Biochemist: A lone phenylalanine sits among the mostly polar side chains of a helical site on our target, the nucleoid occlusion factor SlmA-like C-terminal domain-containing protein from a Gammaproteobacteria bacterium.

The target sequence is MTRPRSTTRKFKQIFSKIEFQIKQNLQKYEQQTKKKLALPSASSANLLLAFVEGGIQQFVRSGFTEKPSQRISDQAAFLTRSLLK

The starting antibody Fv is VH: DVQLQESGPSLVKPSQTLSLTCSVTGDSITSEYWSWIRKFPGNRLEYMGYVYSSDSIYYNPSLKSRISITRDTSKNQYYLDLNSVTTEDTATYYCANDPLAYWGQGTLVTVSA VL: DIVLTQSPATLSVTPGNSVSLSCRASQSVNDFLHWYQQKSHESPRLLIKFASVRLSGIPSRFSGSGSGTDFTLSINSVETEDFGMYFCQQFTFGSFTFGGGTKLEIK

Predicted complex (target, then binder):
């Protein structure tokens, strides 16, 4: 059962700002290297943030018992390499 | 090529809600960040906010809870609602895409009794 | 809030001469700073992204430099079409502000 909370909106705002900053850095990468990302910068930023949020949510659902550190690191490295060509 | 066009009333009374539409052609609004900017008399520009998705929205803190930016993907449009306007909200309003490379022509909105 | 201070407020120049426009940030914005031109009765036009990257179609007489807090837009051999307003804008982590502008006018 999902219950909305007043803090849900605050988390969305924080993550929205982080997502935008990721997008800005990806756009800077394209501009400075003259390379294209595998996905548009907005979509790439959304993918990366969704991946991190998902990992956090999995950790929370486990009751803070399944630390994702190594698994998430390997997966993030793969996604980043795939986006940056 | 991406084209943006603002539409809405040119005159709004104080305390009312200013509502504008940006119509986008040449790209889907789901693929980019879409912004509202305004230019006051005296050539001062203010970034008002953006929308990307229901969960990726930014509002300028100076506008607090007065501003709402929404979209309708079926019409390929996004919207500005600014509540409780005063004469200080008189400005030319622009819609633009990220990173503000394509802008609409702008629409002057005057707030006057 | 990050304040962008542009100087001078007005710059009078004879066509053919070169000018530099200053934008200073109250705290570091790294290179997340853009430059815009706005002529009378026109929408703003993006010139420079990320402090120094000229947009396609922008004449090579425009260039940008700087990082952190001090930024410069340079126009070599100003042409009559270059007169108008110039704005800097920063995009740093949830803060989006424009400078007050520099008016470039004929001397």
């Amino acid at each position: 059962m999902t219950r909305p909370r007043s803090t849900t909106r605050k988390f969305k705002q924080i993550f929205s700002k982080i997502e935008f900053q990721i997008k800005q850095n990806l756009q800077k990468y394209e501009q400075q290297t003259k390379k294209k990302l595998a996905l548009p910068s907005a979509s790439s930023a959304n993918l990366l943030l969704a991946f991190v949020e998902g990992g956090i949510q999995q950790f929370v659902r486990s009751g803070f018992t399944e630390k994702p550190s190594q698994r998430i690191s390997d997966q993030a490295a793969f996604l980043t390499r795939s986006l940056l060509k | 090529d991406v084209q943006l066009q603002e539409s809405g009333p040119s005159l709004v009374k104080p305390s009312q809600t200013l509502s504008l539409t940006c119509s986008v052609t040449g790209d889907s609004i789901t693929s980019e960040y879409w912004s509202w900017i305004r230019k006051f008399p005296g050539n001062r520009l203010e970034y008002m906010g953006y929308v990307y998705s229901s969960d990726s929205i930014y509002y300028n803190p100076s506008l607090k809870s007065r501003i709402s930016i929404t979209r309708d993907t079926s019409k390929n449009q996004y919207y500005l609602d600014l509540n409780s306007v005063t004469t200080e909200d008189t400005a030319t309003y622009y819609c633009a895409n990220d990173p503000l490379a394509y802008w609409g022509q702008g629409t002057l909105v005057t707030v006057s009794a | 809030d990050i304040v962008l201070t542009q100087s001078p407020a007005t710059l009078s120049v004879t066509p053919g001469n070169s000018v530099s426009l200053s934008c200073r940030a109250s705290q570091s914005v790294n290179d997340f700073l853009h430059w815009y031109q706005q002529k009378s009765h026109e929408s703003p036009r993006l010139l420079i992204k990320f402090a120094s990257v000229r947009l396609s179609g922008i004449p090579s007489r425009f260039s940008g430099s700087g990082s952190g807090t001090d930024f410069t837009l340079s126009i070599n051999s100003v042409e009559t079409e270059d007169f108008g307003m110039y704005f800097c804008q920063q995009f740093t982590f949830g803060s989006f502000t424009f400078g007050g502008g520099t008016k470039l006018e004929i001397k």

Numbering is sequential along each chain. HC and LC mark the antibody's heavy and light chains, and unprefixed residues are the target's. What surrounds that phenylalanine?

Structural biologist: All structures and effects here are predictions, with no measurements behind them. F20 meets HC Y33, HC Y50, LC F91 and LC F96. Each step is compared with the baseline, the best design so far.

Biochemist: What does LC F50→D do in CDR-L2?

Structural biologist: It is predicted to impair binding. The ring lies against Q27, K28 and Q31, a surface aspartate probably cannot cover, though the variant has no reliable placement.

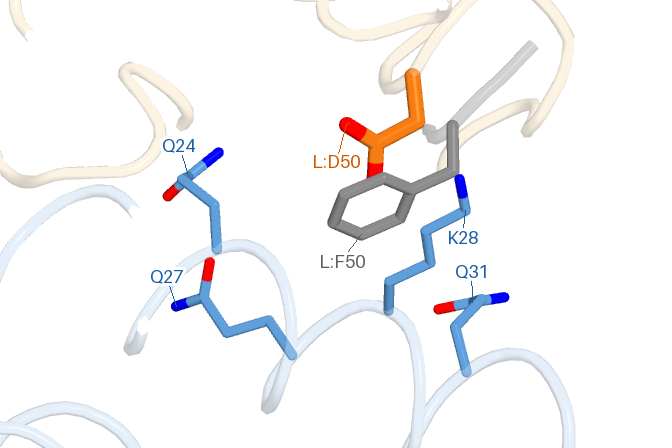
LC F50→D is shown near Q27, K28 and Q31, with the old side chain gray, the new orange and the target blue. These views use one predicted model apiece and draw its polar contacts as dashes; a bond that most other predictions lack is treated as absent in the text.

Biochemist: And HC S31→V with HC Y33→I, in CDR-H1?

Structural biologist: The pair is predicted to be damaging. HC S31 only grazes A42, whereas HC Y33 contacts F20, K23 and A42. Losing that ring is a plausible cause, but the new pose is uncertain and neither substitution is isolated.

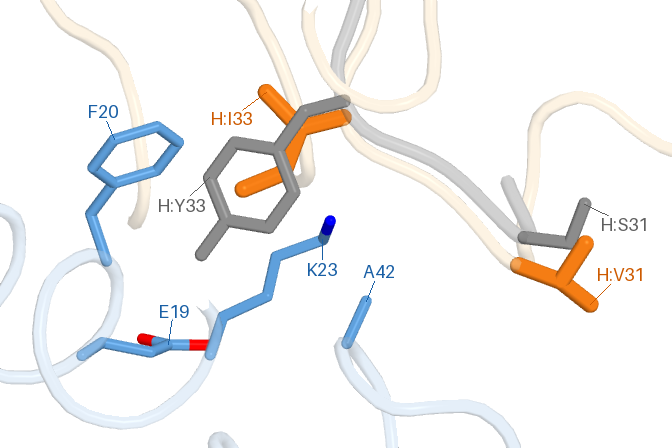
HC Y33→I and HC S31→V appear with F20, K23 and A42.

Biochemist: What about HC D55→Y in CDR-H2?

Structural biologist: It is predicted to be tolerated, without gain, so the baseline stays. A backbone hydrogen bond to S16 replaces the K12 salt bridge, while HC Y50 loses a bond to S16.

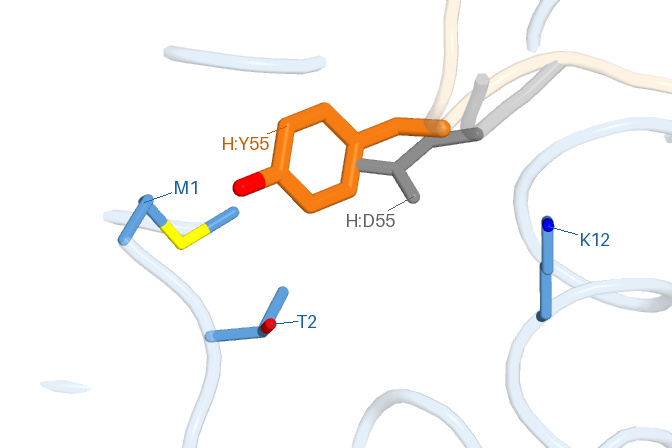
HC D55→Y is drawn with M1, T2 and K12.

Biochemist: Suppose HC D55→Y joins HC Y33→K, LC F50→Y and LC F96→W?

Structural biologist: That is predicted to impair binding severely. Rings touching F20 and the Q27 to Q31 stretch change together, and no dependable pose emerges to apportion blame.

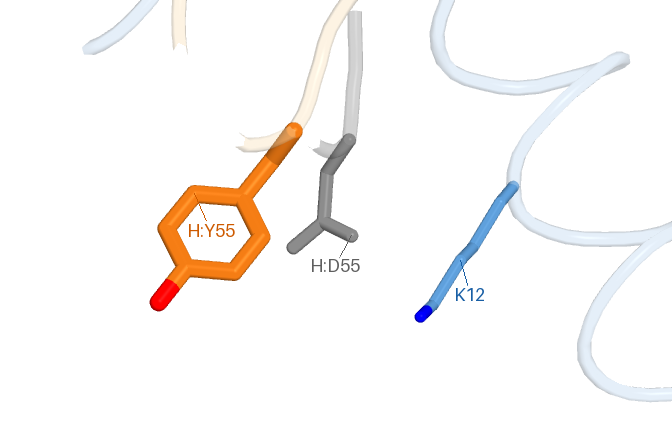
HC D55→Y is shown with K12, the variant laid onto the earlier pose.

Biochemist: And HC D55→Y with HC D98→E in CDR-H3?

Structural biologist: Predicted binding is essentially unchanged, and neither is kept. The exchanges at S16 recur, and the longer glutamate rests against F20, giving up aspartate's K23 salt bridge and Q27 hydrogen bond. The new contacts may offset the losses.

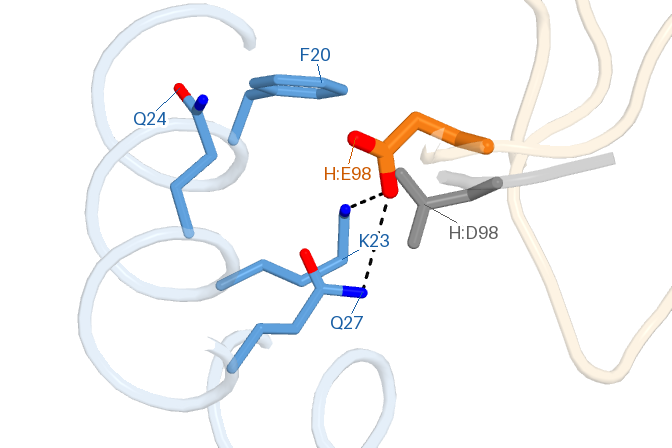
HC D98→E appears among F20, K23, Q24 and Q27.

Biochemist: How does HC S56→Y fare in CDR-H2?

Structural biologist: This step is predicted to be damaging. Serine hydrogen-bonds to E19, and tyrosine may be too long to do so, although its placement is unresolved.

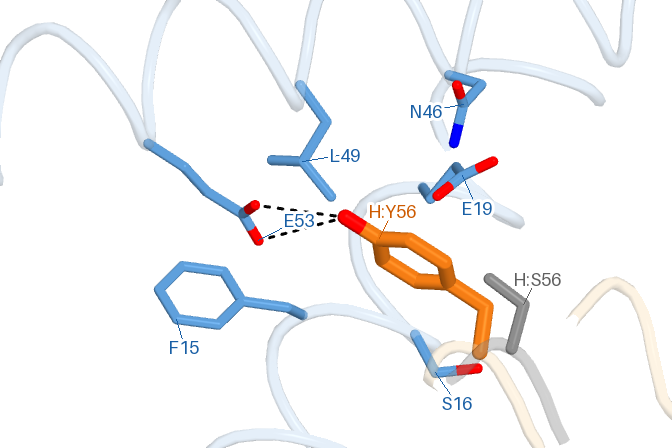
HC S56→Y is drawn near S16, E19 and N46.

Biochemist: What of HC Y33→E, HC Y52→I, LC K49→R and LC F96→W?

Structural biologist: Together they are predicted to be very damaging. The original rings cover F20, K23, A42 and N46, and the framework lysine touches Q31. Lost aromatic surface may matter, but there is no trustworthy pose to check.

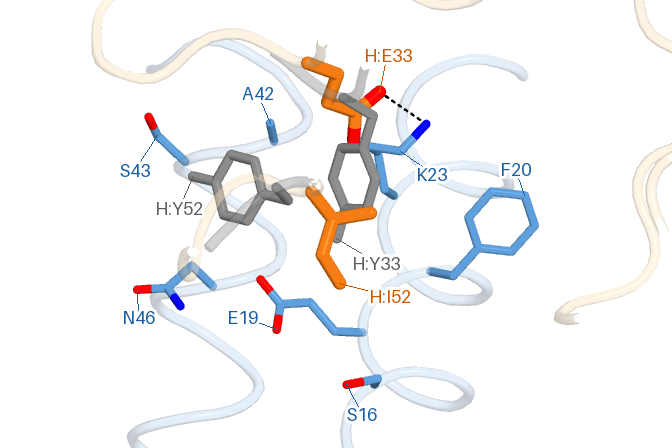
HC Y33→E and HC Y52→I appear with F20, K23, A42 and N46.

Biochemist: And HC I57→H in CDR-H2?

Structural biologist: It is predicted to be neutral and is not retained. Both residues bond to S16 through their backbone, which may explain the indifference, though HC Y50 loses a hydrogen bond there.

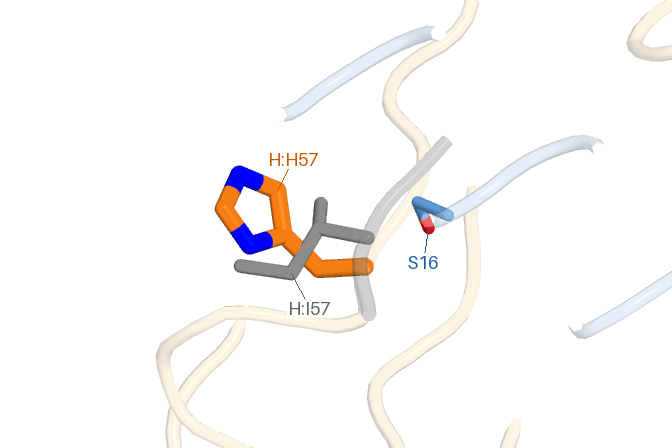
HC I57→H is shown beside S16.

Biochemist: What happens with LC G94→E in CDR-L3?

Structural biologist: It is predicted to improve binding and enters the baseline. Either residue only brushes K17, but neighbouring LC F93 gains a backbone hydrogen bond to it. Glutamate may steady the loop or attract the lysine.

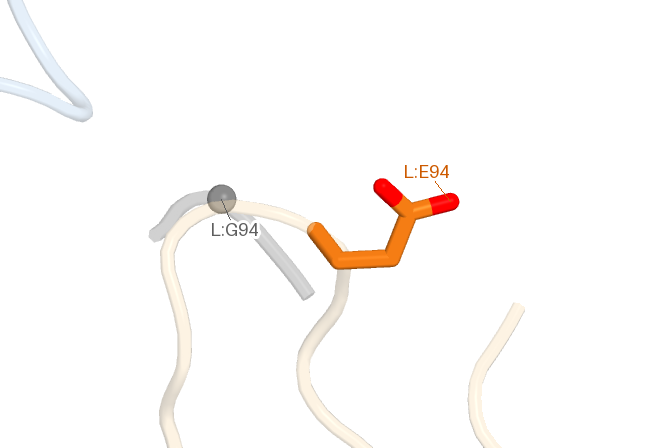
LC G94→E is shown with the old binder laid onto the new pose.

Biochemist: And HC Y52→F in CDR-H2, with LC E94→G?

Structural biologist: The combination is predicted to impair binding, so LC E94 stays. Phenylalanine preserves the A42 and N46 contacts, while HC Y58 and LC F93 let go of K17. That points toward the reversion, without clearing the lost hydroxyl.

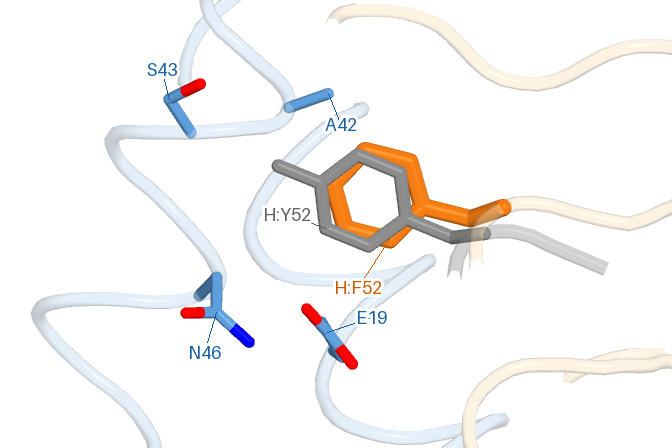
HC Y52→F appears with E19, A42, S43 and N46.

Biochemist: What about HC E32→N in CDR-H1 and LC V53→Y in CDR-L2?

Structural biologist: They are predicted to be advantageous, and both carry forward. Valine touches Q31, while the larger tyrosine spans Q31 and Q32. HC position 32 makes no lasting contact either way, though removing its charge could contribute.

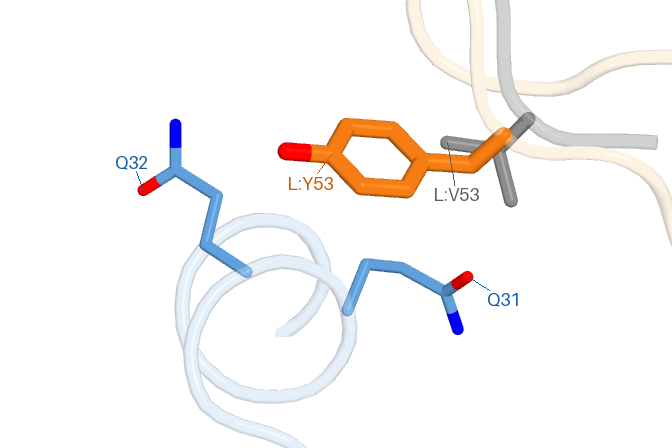
LC V53→Y is drawn with Q31 and Q32.

Biochemist: How about HC Y52→W, HC S56→N, HC D98→Y and LC F91→L?

Structural biologist: These are predicted to impair binding greatly. HC W52 takes over hydrogen bonding to E19, and HC Y98 gains contacts with F20 and Q24. However, the K23 salt bridge goes, LC L91 leaves F20, and HC Y50 and HC I57 lose their S16 bonds, which probably outweighs the gains.

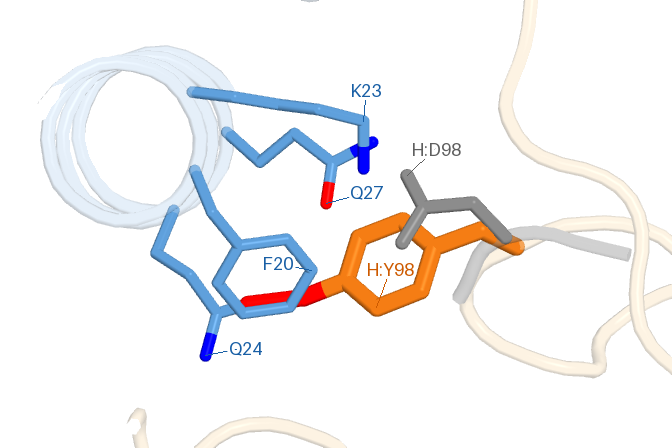
HC D98→Y appears among F20, K23, Q24 and Q27.

Biochemist: And HC S53→T and HC D55→I in CDR-H2, with LC F91→P and LC T92→Y in CDR-L3?

Structural biologist: This set is predicted to improve binding and becomes the baseline. Where threonine skimmed Q21, LC Y92 lies along Q21 and Q24, hydrogen-bonding to N25 and, through its backbone, to Q21. LC P91 gives up F20 but makes a backbone bond to Q24. HC I55 trades the K12 salt bridge for a backbone bond to S16, and HC T53 has no stable contact.

Elsewhere, HC Y59 and HC K64 engage R9, while LC F93 releases K17. The wider hydrogen bonding may help, but no single substitution can take the credit.

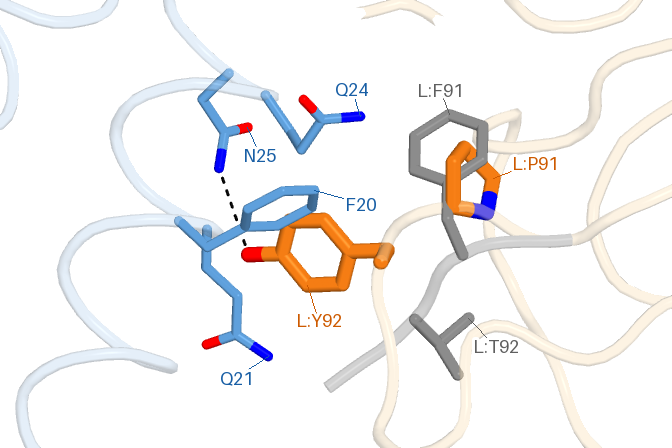
LC F91→P and LC T92→Y are shown with F20, Q21, Q24 and N25.

Biochemist: What does HC Y59→S do in CDR-H2?

Structural biologist: It is predicted to be tolerated, leaving the baseline as it is. The backbone bond to Q13 survives, while the ring's R9 contact and an HC I67 backbone bond to R9 disappear, suggesting both are dispensable.

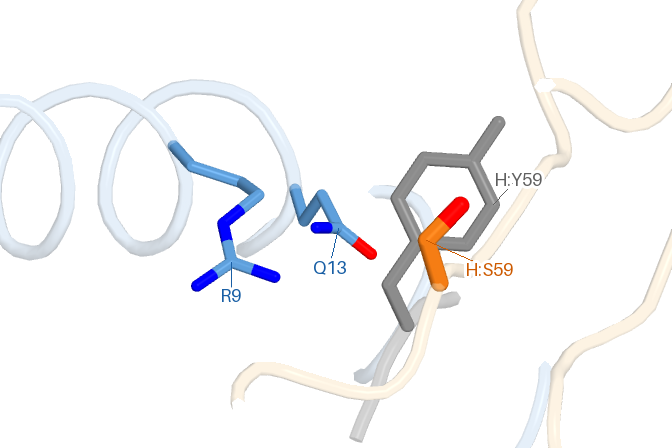
HC Y59→S is drawn with R9 and Q13.

Biochemist: And HC I55→K, HC S56→E, HC Y58→G and LC Y92→E?

Structural biologist: That step is predicted to be severely damaging. The antibody sits differently, with HC E56 against R5 and LC E92 salt-bridged to K10. The four positions lose their contacts from S16 to N25, perhaps partly because E19 repels a glutamate replacing its serine partner.

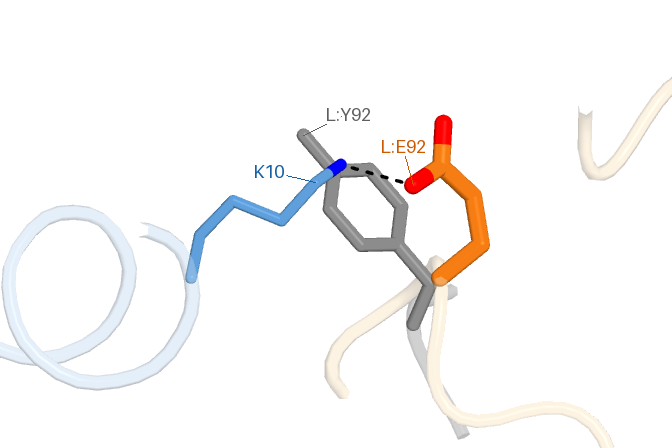
LC Y92→E appears with K10, the old binder laid onto the new pose.

Biochemist: What follows from HC Y52→L, HC I55→L, LC F93→S and LC F96→W?

Structural biologist: They are predicted to impair binding sharply. HC L52 scarcely reaches A42 and loses N46, while HC L55 shifts from S16 to K12. LC W96 retains F20, but HC Y33 loses it, and HC Y50 and HC Y58 lose contacts with S16 and K17, suggesting a general loosening of the heavy chain's fit.

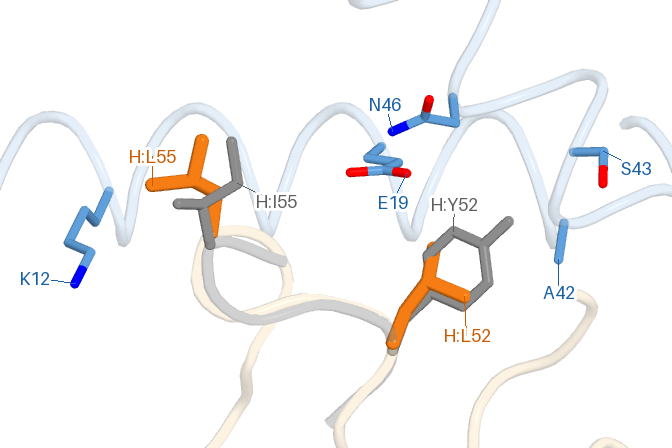
HC Y52→L and HC I55→L are shown with K12, E19, A42 and N46.

Biochemist: And HC Y52→D, LC Y53→F, LC P91→A and LC Y92→L?

Structural biologist: This group is predicted to be highly damaging. It removes the ring against A42 and N46 and the tyrosine bonded to N25, but without a credible pose the cause stays open.

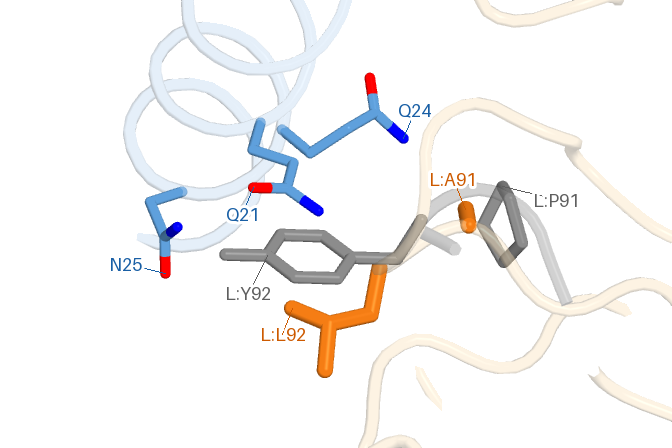
LC Y92→L and LC P91→A appear with Q21, Q24 and N25, the variant laid onto the earlier pose.

Biochemist: Which design comes out best overall?

Structural biologist: The one carrying HC E32→N, HC S53→T, HC D55→I, LC V53→Y, LC F91→P, LC T92→Y and LC G94→E. It is predicted to bind far better than the start, with moderate confidence in its interface.

Its sequence is VH: DVQLQESGPSLVKPSQTLSLTCSVTGDSITSNYWSWIRKFPGNRLEYMGYVYTSISIYYNPSLKSRISITRDTSKNQYYLDLNSVTTEDTATYYCANDPLAYWGQGTLVTVSA VL: DIVLTQSPATLSVTPGNSVSLSCRASQSVNDFLHWYQQKSHESPRLLIKFASYRLSGIPSRFSGSGSGTDFTLSINSVETEDFGMYFCQQPYFESFTFGGGTKLEIK

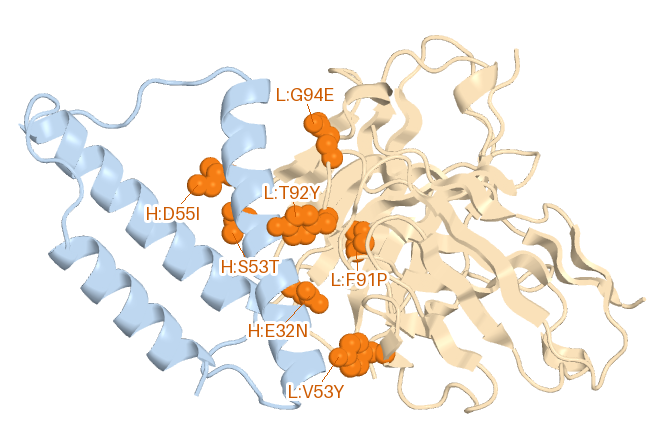
The whole complex shows the target pale blue, the binder pale orange and side chains differing from the start as orange spheres.

Biochemist: So what does this target want from a binder?

Structural biologist: The predictions favor aromatic rings along its helices: HC Y33, HC Y50 and LC F96 around F20, HC Y52 against A42 and N46, LC Y92 beside Q21 to N25, and LC F50 and LC Y53 near Q31. Polar partners complete the fit, with small HC S56 at E19 and the acidic HC D98, LC D31 and LC E94 salt-bridged to K23, K28 and K17 in the final model. HC positions 55, 57 and 59 bond through their backbones and appear more permissive.

They disfavor aspartate at LC 50, bulk at HC 56, and swapping the rings at HC 33, HC 52 or LC 92 for aliphatic or charged side chains, although that last lesson rests on combined substitutions.